The surface that this nanobody covered on its target, a JAB domain-containing protein from Actinomycetota, consisted of two helical stretches and the loops beside them. It offered aromatic side chains, accessible backbone and several charged residues. All structures and binding effects described here were computed predictions, and experiments might show something different.

Target sequence: MLAGSTCRPTSGTRTTSKSQWNARSGGDMNLTISQAIRDELHQHAADEAPNECCGVIVFKDGTAERYVRGTNKLASPYRYELEIDPEVWFLEDDGYDLAVFHSHPETEPRPSKTDRELAGLWSGKPFLIYGLALRELRAWKIARDEVEEIELLD

Starting nanobody: EVQLLESGGGEVQPGGSLRLSCAASGFTISSNYTSWYRQAPGKQREWVSTITTDGSTYYAESVKGRFTISRDNAKNTLYLQMSSLRAEDTAVYYCATMRGSYDFRYPENYDYWGQGTLVTVKP

Modelled complex:
């Protein structure tokens, strides 16, 4: 289970660190993901099916530069718990932006109820979800229970 | 049921040392990221240190070189050895744990928190 049975402390305002995506983009946000990276995401989802796979996509100036595969600790077709090299998080200190990725082996690439409930764990990072059966990648921003689709470009 | 119980807080003089303990139950401590946070009066919780599942350790810049995080897997217990203590180290210290490998520098990523133990460094 991704969340424990005990109450988590109410998260206060975020730290003064700017660890999440820059909100100064002034409106529409577009992310660019090459076919090469889309192929990597597909291959990871296919390799792990029927389980969900997960990982982190590293962006620079809105363009994906690489995908870092994680491991789903739950080995589950219905949910994921990310295990990944912790050094990936420090890439934000070097001017990169990070997005969270996971697959839906059978369902559409839309945030599930569980994905929305756990969005706080990702503190404003975009969610990219790949629907393996549909072969469709979509990107989402989840804030205060609002879900907004982000446009993906090639 | 996951529980975390801190102990070892108290009053010390500047330059002194304390060792904090966090007894964990309901999970195996080496299977999660486990961290120390602190909260000074009137301030937000501040990340202090993390030990990852593979035993790698990370420290906030303000404590680097003075604090050491460790764990004892046989006792299922997390430790924070604090030395060269300063007045600005005065705070309630919390241990916390998360499932998965999320960014441990942000308190909203933690599933479970202890009740805290007070450290007071006399002026």
């Amino acid at each position: 289970m991704l969340a424990g049975s005990t109450c988590r402390p109410t998260s206060g305002t975020r730290t003064t660190s700017k660890s999440q995506w820059n909100a100064r983009s002034g409106g529409d946000m577009n992310l660019t993901i090459s076919q090469a990276i889309r192929d990597e995401l597909h291959q990871h989802a296919a390799d792990e099916a029927p389980n969900e796979c997960c990982g982190v996509i590293v962006f620079k100036d809105g363009t994906a530069e690489r995908y870092v595969r994680g491991t789903n600790k739950l080995a589950s077709p219905y949910r994921y718990e990310l295990e990944i090299d912790p050094e990936v998080w420090f890439l934000e200190d070097d001017g990169y932006d990070l997005a969270v990725f996971h697959s839906h082996p059978e369902t559409e690439p839309r945030p599930s109820k569980t994905d929305r409930e756990l969005a706080g764990l990702w503190s404003g990072k975009p969610f990219l979800i790949y629907g393996l059966a549909l072969r469709e990648l979509r990107a989402w921003k989840i804030a205060r229970d609002e879900v907004e689709e982000i446009e993906l470009l090639d | 049921e996951v529980q975390l119980l801190e102990s070892g807080g108290g009053e010390v003089q500047p330059g002194g040392s304390l060792r904090l303990s966090c007894a964990a139950s309901g999970f195996t401590i080496s299977s999660n990221y486990t961290s120390w946070y602190r909260q000074a009066p009137g301030k937000q919780r501040e990340w202090v240190s993390t030990i990852t599942t593979d035993g790698s350790t990370y420290y906030a810049e303000s404590v680097k070189g003075r604090f050491t995080i460790s764990r004892d897997n046989a006792k299922n217990t997390l430790y924070l050895q604090m030395s060269s203590l300063r007045a600005e180290d005065t705070a309630v210290y919390y241990c916390a744990t998360m499932r998965g490998s999320y960014d441990f520098r942000y308190p909203e990523n933690y599933d479970y928190w202890g009740q805290g133990t007070l450290v007071t460094v006399k002026p």

Residues are numbered sequentially along each chain, not by an antibody scheme. Each mutant was made from the running best, initially the starting nanobody, and compared with it.

## F104→H

Binder F104, in the CDR3 loop, rested against target F90. Replacing it with histidine loosened the predicted hold on the target. H104 reached target P86, W89 and F90, but the binder shifted and lost hydrogen bonds to target K73 and E87. A smaller, more polar ring probably suited this hydrophobic patch less well.

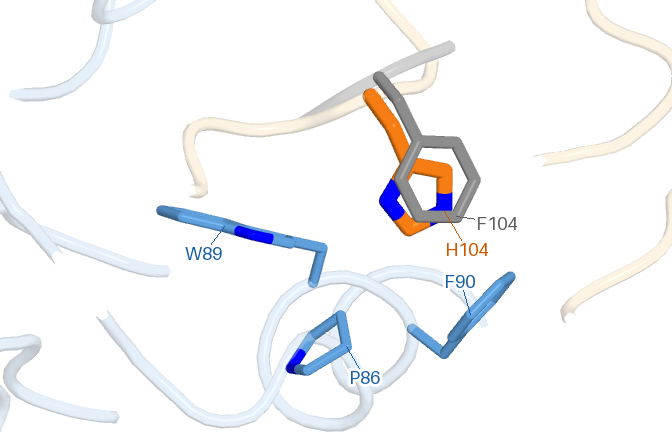
F104→H with target P86, W89 and F90, showing the old side chain in gray, the new one in orange and the target's residues in blue. Each close-up shows one of several predicted models, with close polar atoms joined by dashes; the discussion ignores those that don't recur across predictions.

## D111→A

Binder D111, in CDR3, had no lasting contact with the target. The alanine variant was predicted to bind about as well and was not kept. A111 also stayed clear, suggesting that this charge mattered little to the interface.

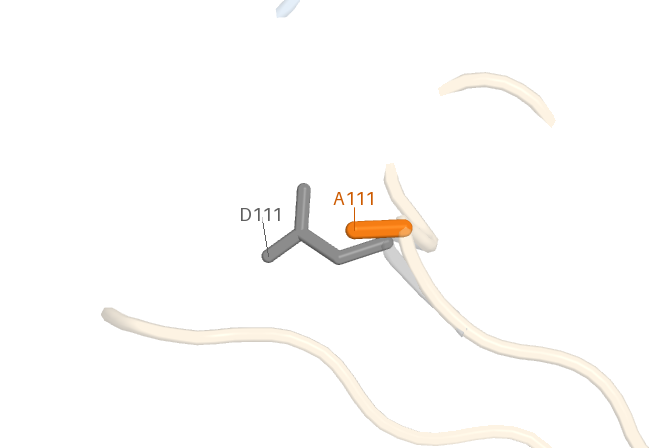
D111→A, with the old binder overlaid on the new pose and no target residue near enough to draw.

## D103→L

In CDR3, binder D103 lay against target W89, near the like charge of target E92. For predicted binding, leucine here was detrimental. It touched target W89, W122 and K125, while the binder moved and gave up hydrogen bonds to target K73, E81 and E87. Removing an apparent repulsion seemingly did not make up for those losses.

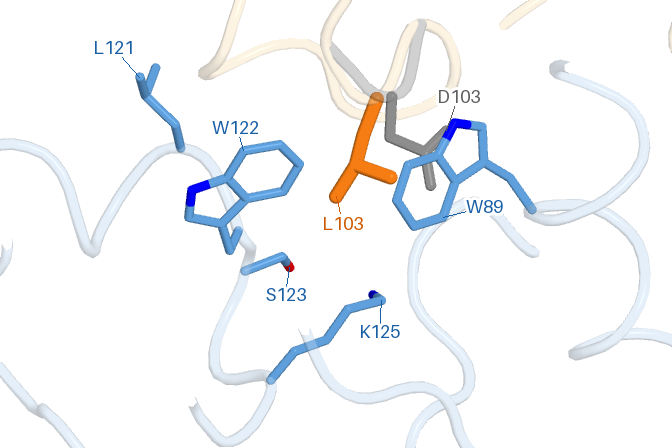
D103→L overlaid on the new pose, with target W89, W122 and K125.

## Y58→R

Binder Y58, in CDR2, leaned on target P86 and F90 and hydrogen-bonded to target E87. Introduced into this binder, arginine was a setback for modelled binding. R58 formed a salt bridge with E87 and still met F90, but no longer P86. The broad aromatic ring may have been worth more than an exposed charge pair.

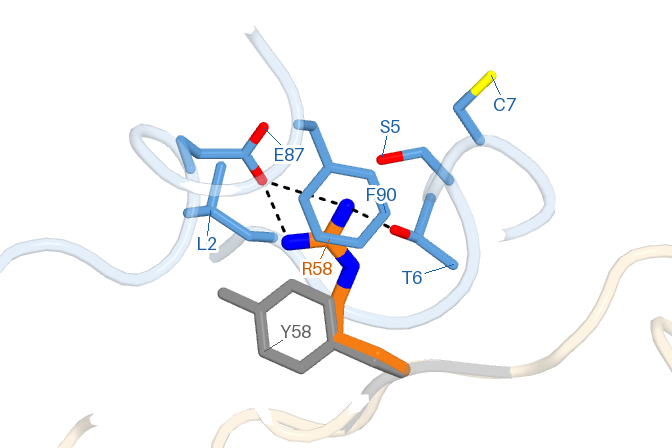
Y58→R overlaid on the new pose, with target residues including E87 and F90.

## S101→V and D111→A

This mutant combined D111→A with valine at binder S101, a CDR3 residue that touched target E83 and hydrogen-bonded to target W89 and the backbone of target L82 and I84. The pair left the predicted hold far looser. The mutant could not be placed reliably, so its contacts were unknown. Since D111→A alone had been neutral, valine was the likely cause: it lacks serine's hydroxyl, and its branching may have crowded the target backbone.

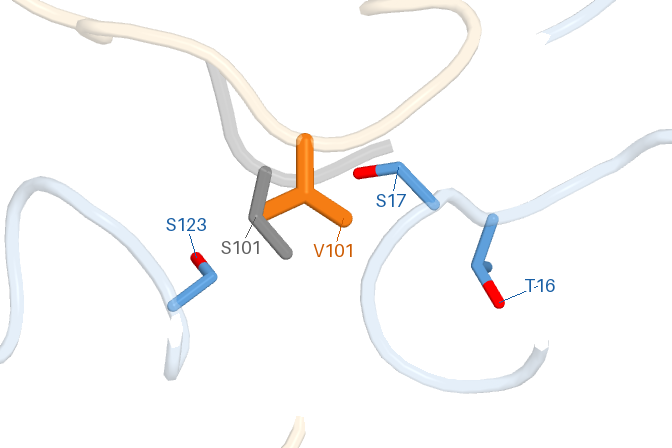
S101→V overlaid on the new pose, with target T16, S17 and S123.

## Y112→Q

Binder Y112, at the end of CDR3, made no consistent target contact. The glutamine variant was predicted to bind better and became the running best. Q112 made no consistent contact either. The pose shifted, bringing binder R105 near the like charge of target R14, and the contacts did not explain the gain.

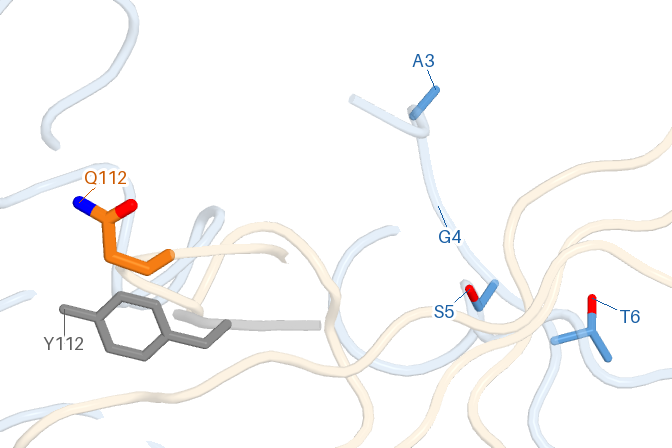
Y112→Q with target A3, G4, S5 and T6.

## Y106→R and N109→T

In CDR3 of the running best, Y106 lay against target R14 and hydrogen-bonded to it, while binder N109 touched target L121. For predicted binding, the two replacements together were beneficial, and both were carried forward with Q112.

R106 formed a salt bridge with target E92 and met target S123, despite the nearby positive charge of target K125, while T109 only grazed L121. Binder D103 now paired with K125, and binder F104 extended onto target P86 and W89, although hydrogen bonds to target K73 and E81 disappeared. The network of alternating charges plausibly helped, but neither replacement was tested alone.

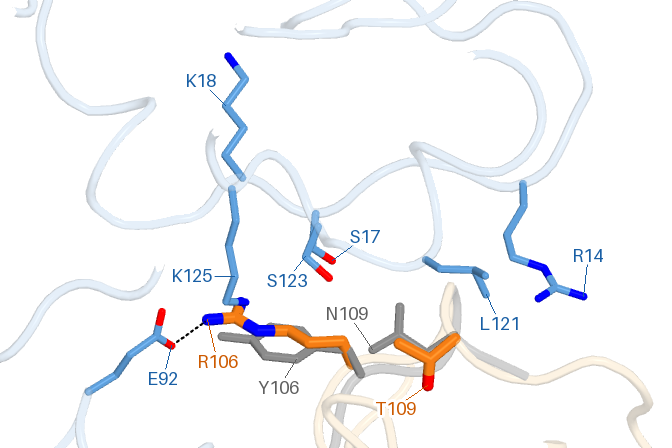
Y106→R and N109→T with target R14, E92, L121, S123 and K125.

## G100→D and E108→D

Within CDR3, binder G100 brushed target K73, E81 and L82, and binder E108 lay against target S123 and hydrogen-bonded to it. Introducing aspartate at both positions was a large setback for predicted binding. D108 kept the hydrogen bond but not the packing, D100 pressed against E81, and binder Y102 lost its contacts with L82. Adjacent acids, lost glycine flexibility or the shorter reach at 108 could each have contributed.

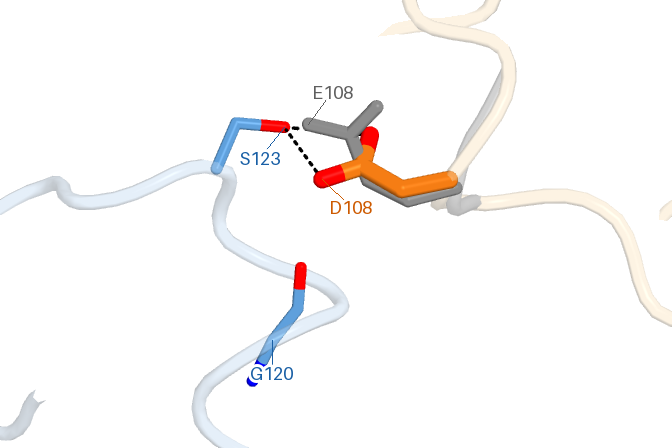
E108→D overlaid on the new pose, with target G120 and S123.

## Y102→F and F104→P

Binder Y102 nestled among target L82, L121 and W122 and hydrogen-bonded to the L82 backbone, while its CDR3 neighbor F104 covered target P86, W89 and F90. Replacing both left the modelled hold far looser. F102 retained L121 and W122 but lost L82, and P104 lost W89. The salt bridges to target E92 and K125 also broke. The missing hydroxyl and proline's constrained backbone may both have disturbed the loop.

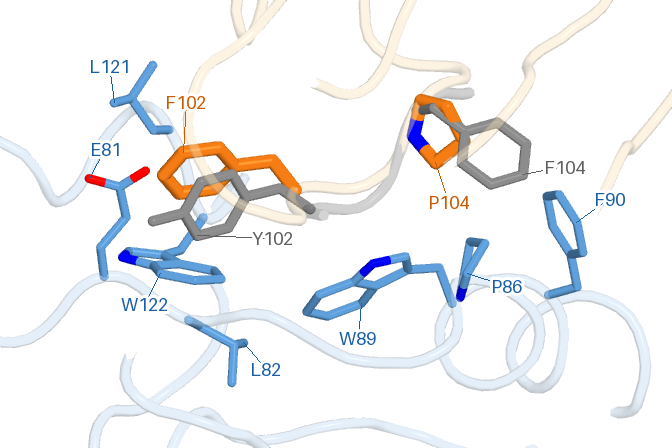
Y102→F and F104→P with target L82, P86, W89, F90, L121 and W122.

## Y33→G

Binder Y33, in CDR1, only skimmed target I84 and P86. The glycine variant was predicted to bind worse. G33 made no lasting contact, and although the overall pose held, binder S101 and Y102 lost hydrogen bonds to the backbone of target L82. The tyrosine may have supported CDR3 from the side.

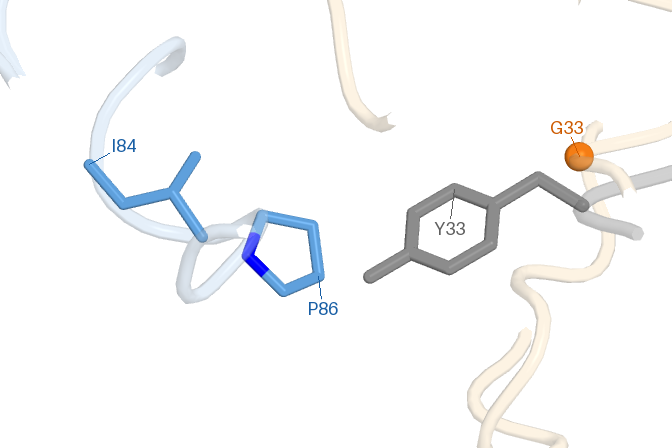
Y33→G with target I84 and P86.

## F104→P

Here proline alone replaced binder F104, the ring covering target P86, W89 and F90. For computed binding, it was detrimental. P104 kept W89 and F90 but lost P86, and binder Y102 came away from target L82. As with histidine, the patch seemed to prefer a full hydrophobic ring. The loss was smaller than with Y102→F included, suggesting that removing that hydroxyl had carried its own cost.

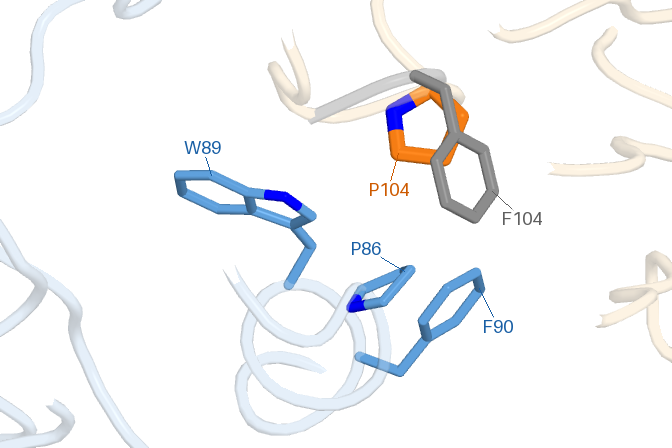
F104→P with target P86, W89 and F90.

## S31→Y and E108→W

Binder S31, in CDR1, lightly touched target K73, while binder E108 hydrogen-bonded to target S123. Introduced together, the aromatic replacements were a large setback for predicted binding. Y31 remained peripheral. W108 kept the S123 bond and reached target R8, P9, S11, G120 and L121, but salt bridges from binder R99 and D103 to target E81 and K125 vanished. Accommodating the bulk may have displaced more useful interactions, though neither replacement was isolated.

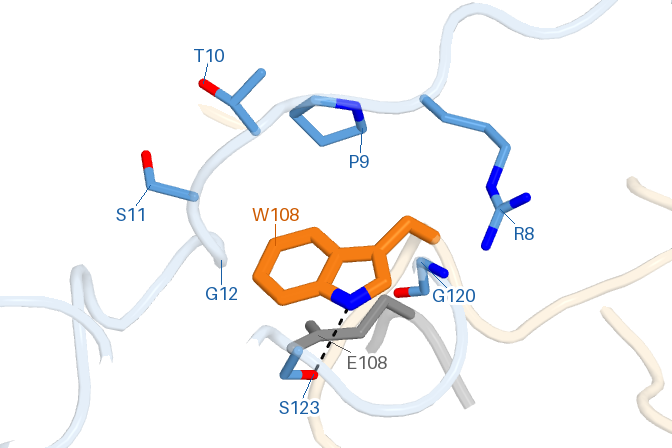
E108→W with target R8, P9, S11, G120 and S123.

## E108→L

Leucine alone replaced binder E108, the hydrogen-bonding partner of target S123. This left the predicted hold far looser. L108 lost S123 and merely brushed target G120 and L121, while binder S101 and Y102 lost hydrogen bonds to target L82. Together with the aspartate and tryptophan mutants, this suggested that glutamate's combination of length and polarity helped to position the loop.

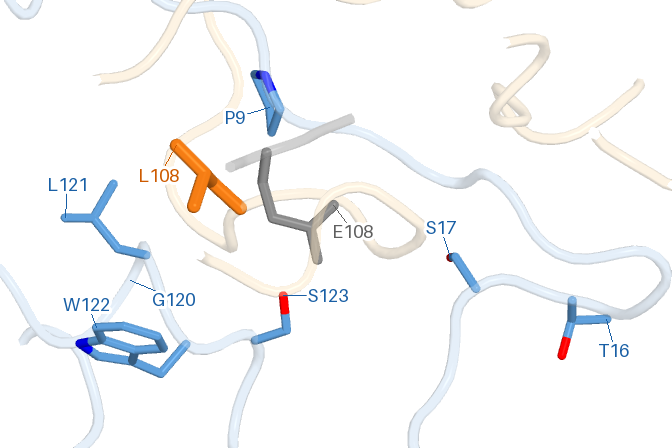
E108→L with target G120, L121, W122 and S123.

## R105→K and T109→Y

In CDR3, binder R105 formed a salt bridge with target D93, hydrogen-bonded to the backbone of target W89 and lay along target F90; binder T109 grazed target L121. The double variant was predicted to bind far worse. K105 kept W89 and F90 but lost D93, Y109 met target W122, and binder D103 separated from target K125. Lysine may have been a poor substitute for arginine's broad guanidinium group, or tyrosine may have pushed the loop aside.

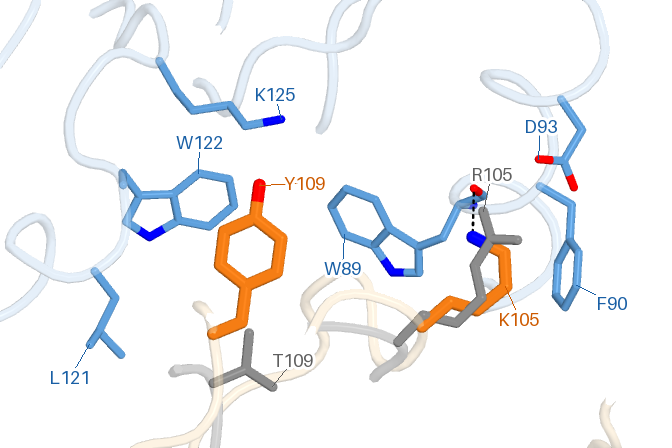
R105→K and T109→Y with target W89, F90, D93, L121, W122 and K125.

## S31→W and Y58→K

Binder S31 sat at the edge of target K73, while binder Y58 spanned target P86, E87 and F90 and hydrogen-bonded to E87. For predicted binding, replacing both was detrimental. W31 hardly engaged K73. K58 retained P86 and F90 and formed a salt bridge with E87, but binder R99 lost its bridge to target E81. The result echoed Y58→R, although W31 could have shared responsibility.

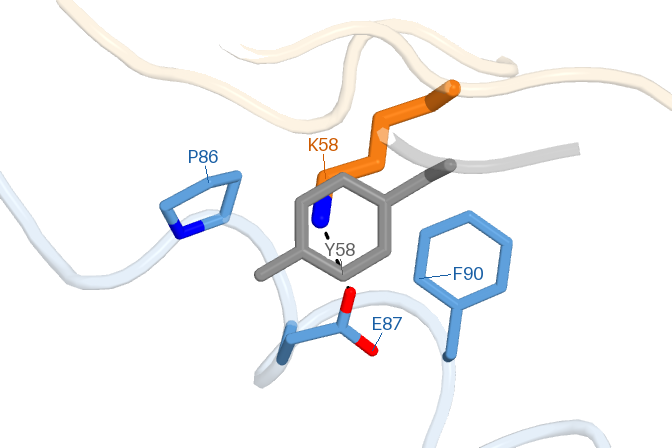
Y58→K with target P86, E87 and F90.

## The resulting design

The overall best carried Y106→R, N109→T and Y112→Q. It was predicted to bind far better than the starting nanobody, with a confidently modelled interface.

Final sequence: EVQLLESGGGEVQPGGSLRLSCAASGFTISSNYTSWYRQAPGKQREWVSTITTDGSTYYAESVKGRFTISRDNAKNTLYLQMSSLRAEDTAVYYCATMRGSYDFRRPETYDQWGQGTLVTVKP

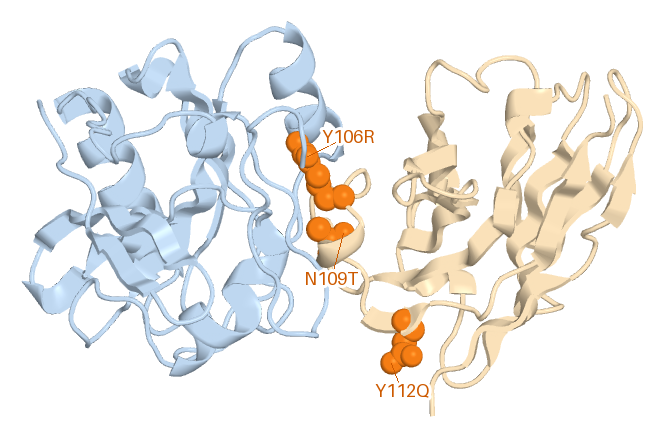
The final complex, with the target in pale blue, the binder in pale orange and the side chains that differ from the start as orange spheres.

The predictions favored an interface carried by CDR3, with help from CDR2. Binder Y58 and F104 supplied aromatic rings for the patch around target P86, W89 and F90. A small, polar binder S101 fitted against the backbone of target L82 and I84, while binder Y102 combined a hydrogen bond to L82 with ring contacts on target L121 and W122.

Around this core, the favored design paired binder R99 with target E81, binder D103 with target K125, binder R105 with target D93, binder R106 with target E92, and binder E108 with target S123. Binder T109 was favored only in combination with R106, and Q112 for reasons the contacts did not reveal.

On the binder, the predictions argued against branching at 101, leucine at 103, removing the ring at 33, and trading Y58 for a positive charge or F104 for histidine or proline. Every mutant that replaced E108 fared far worse. New contacts were not enough when the existing backbone hydrogen bonds and charge pairs gave way without adequate compensation.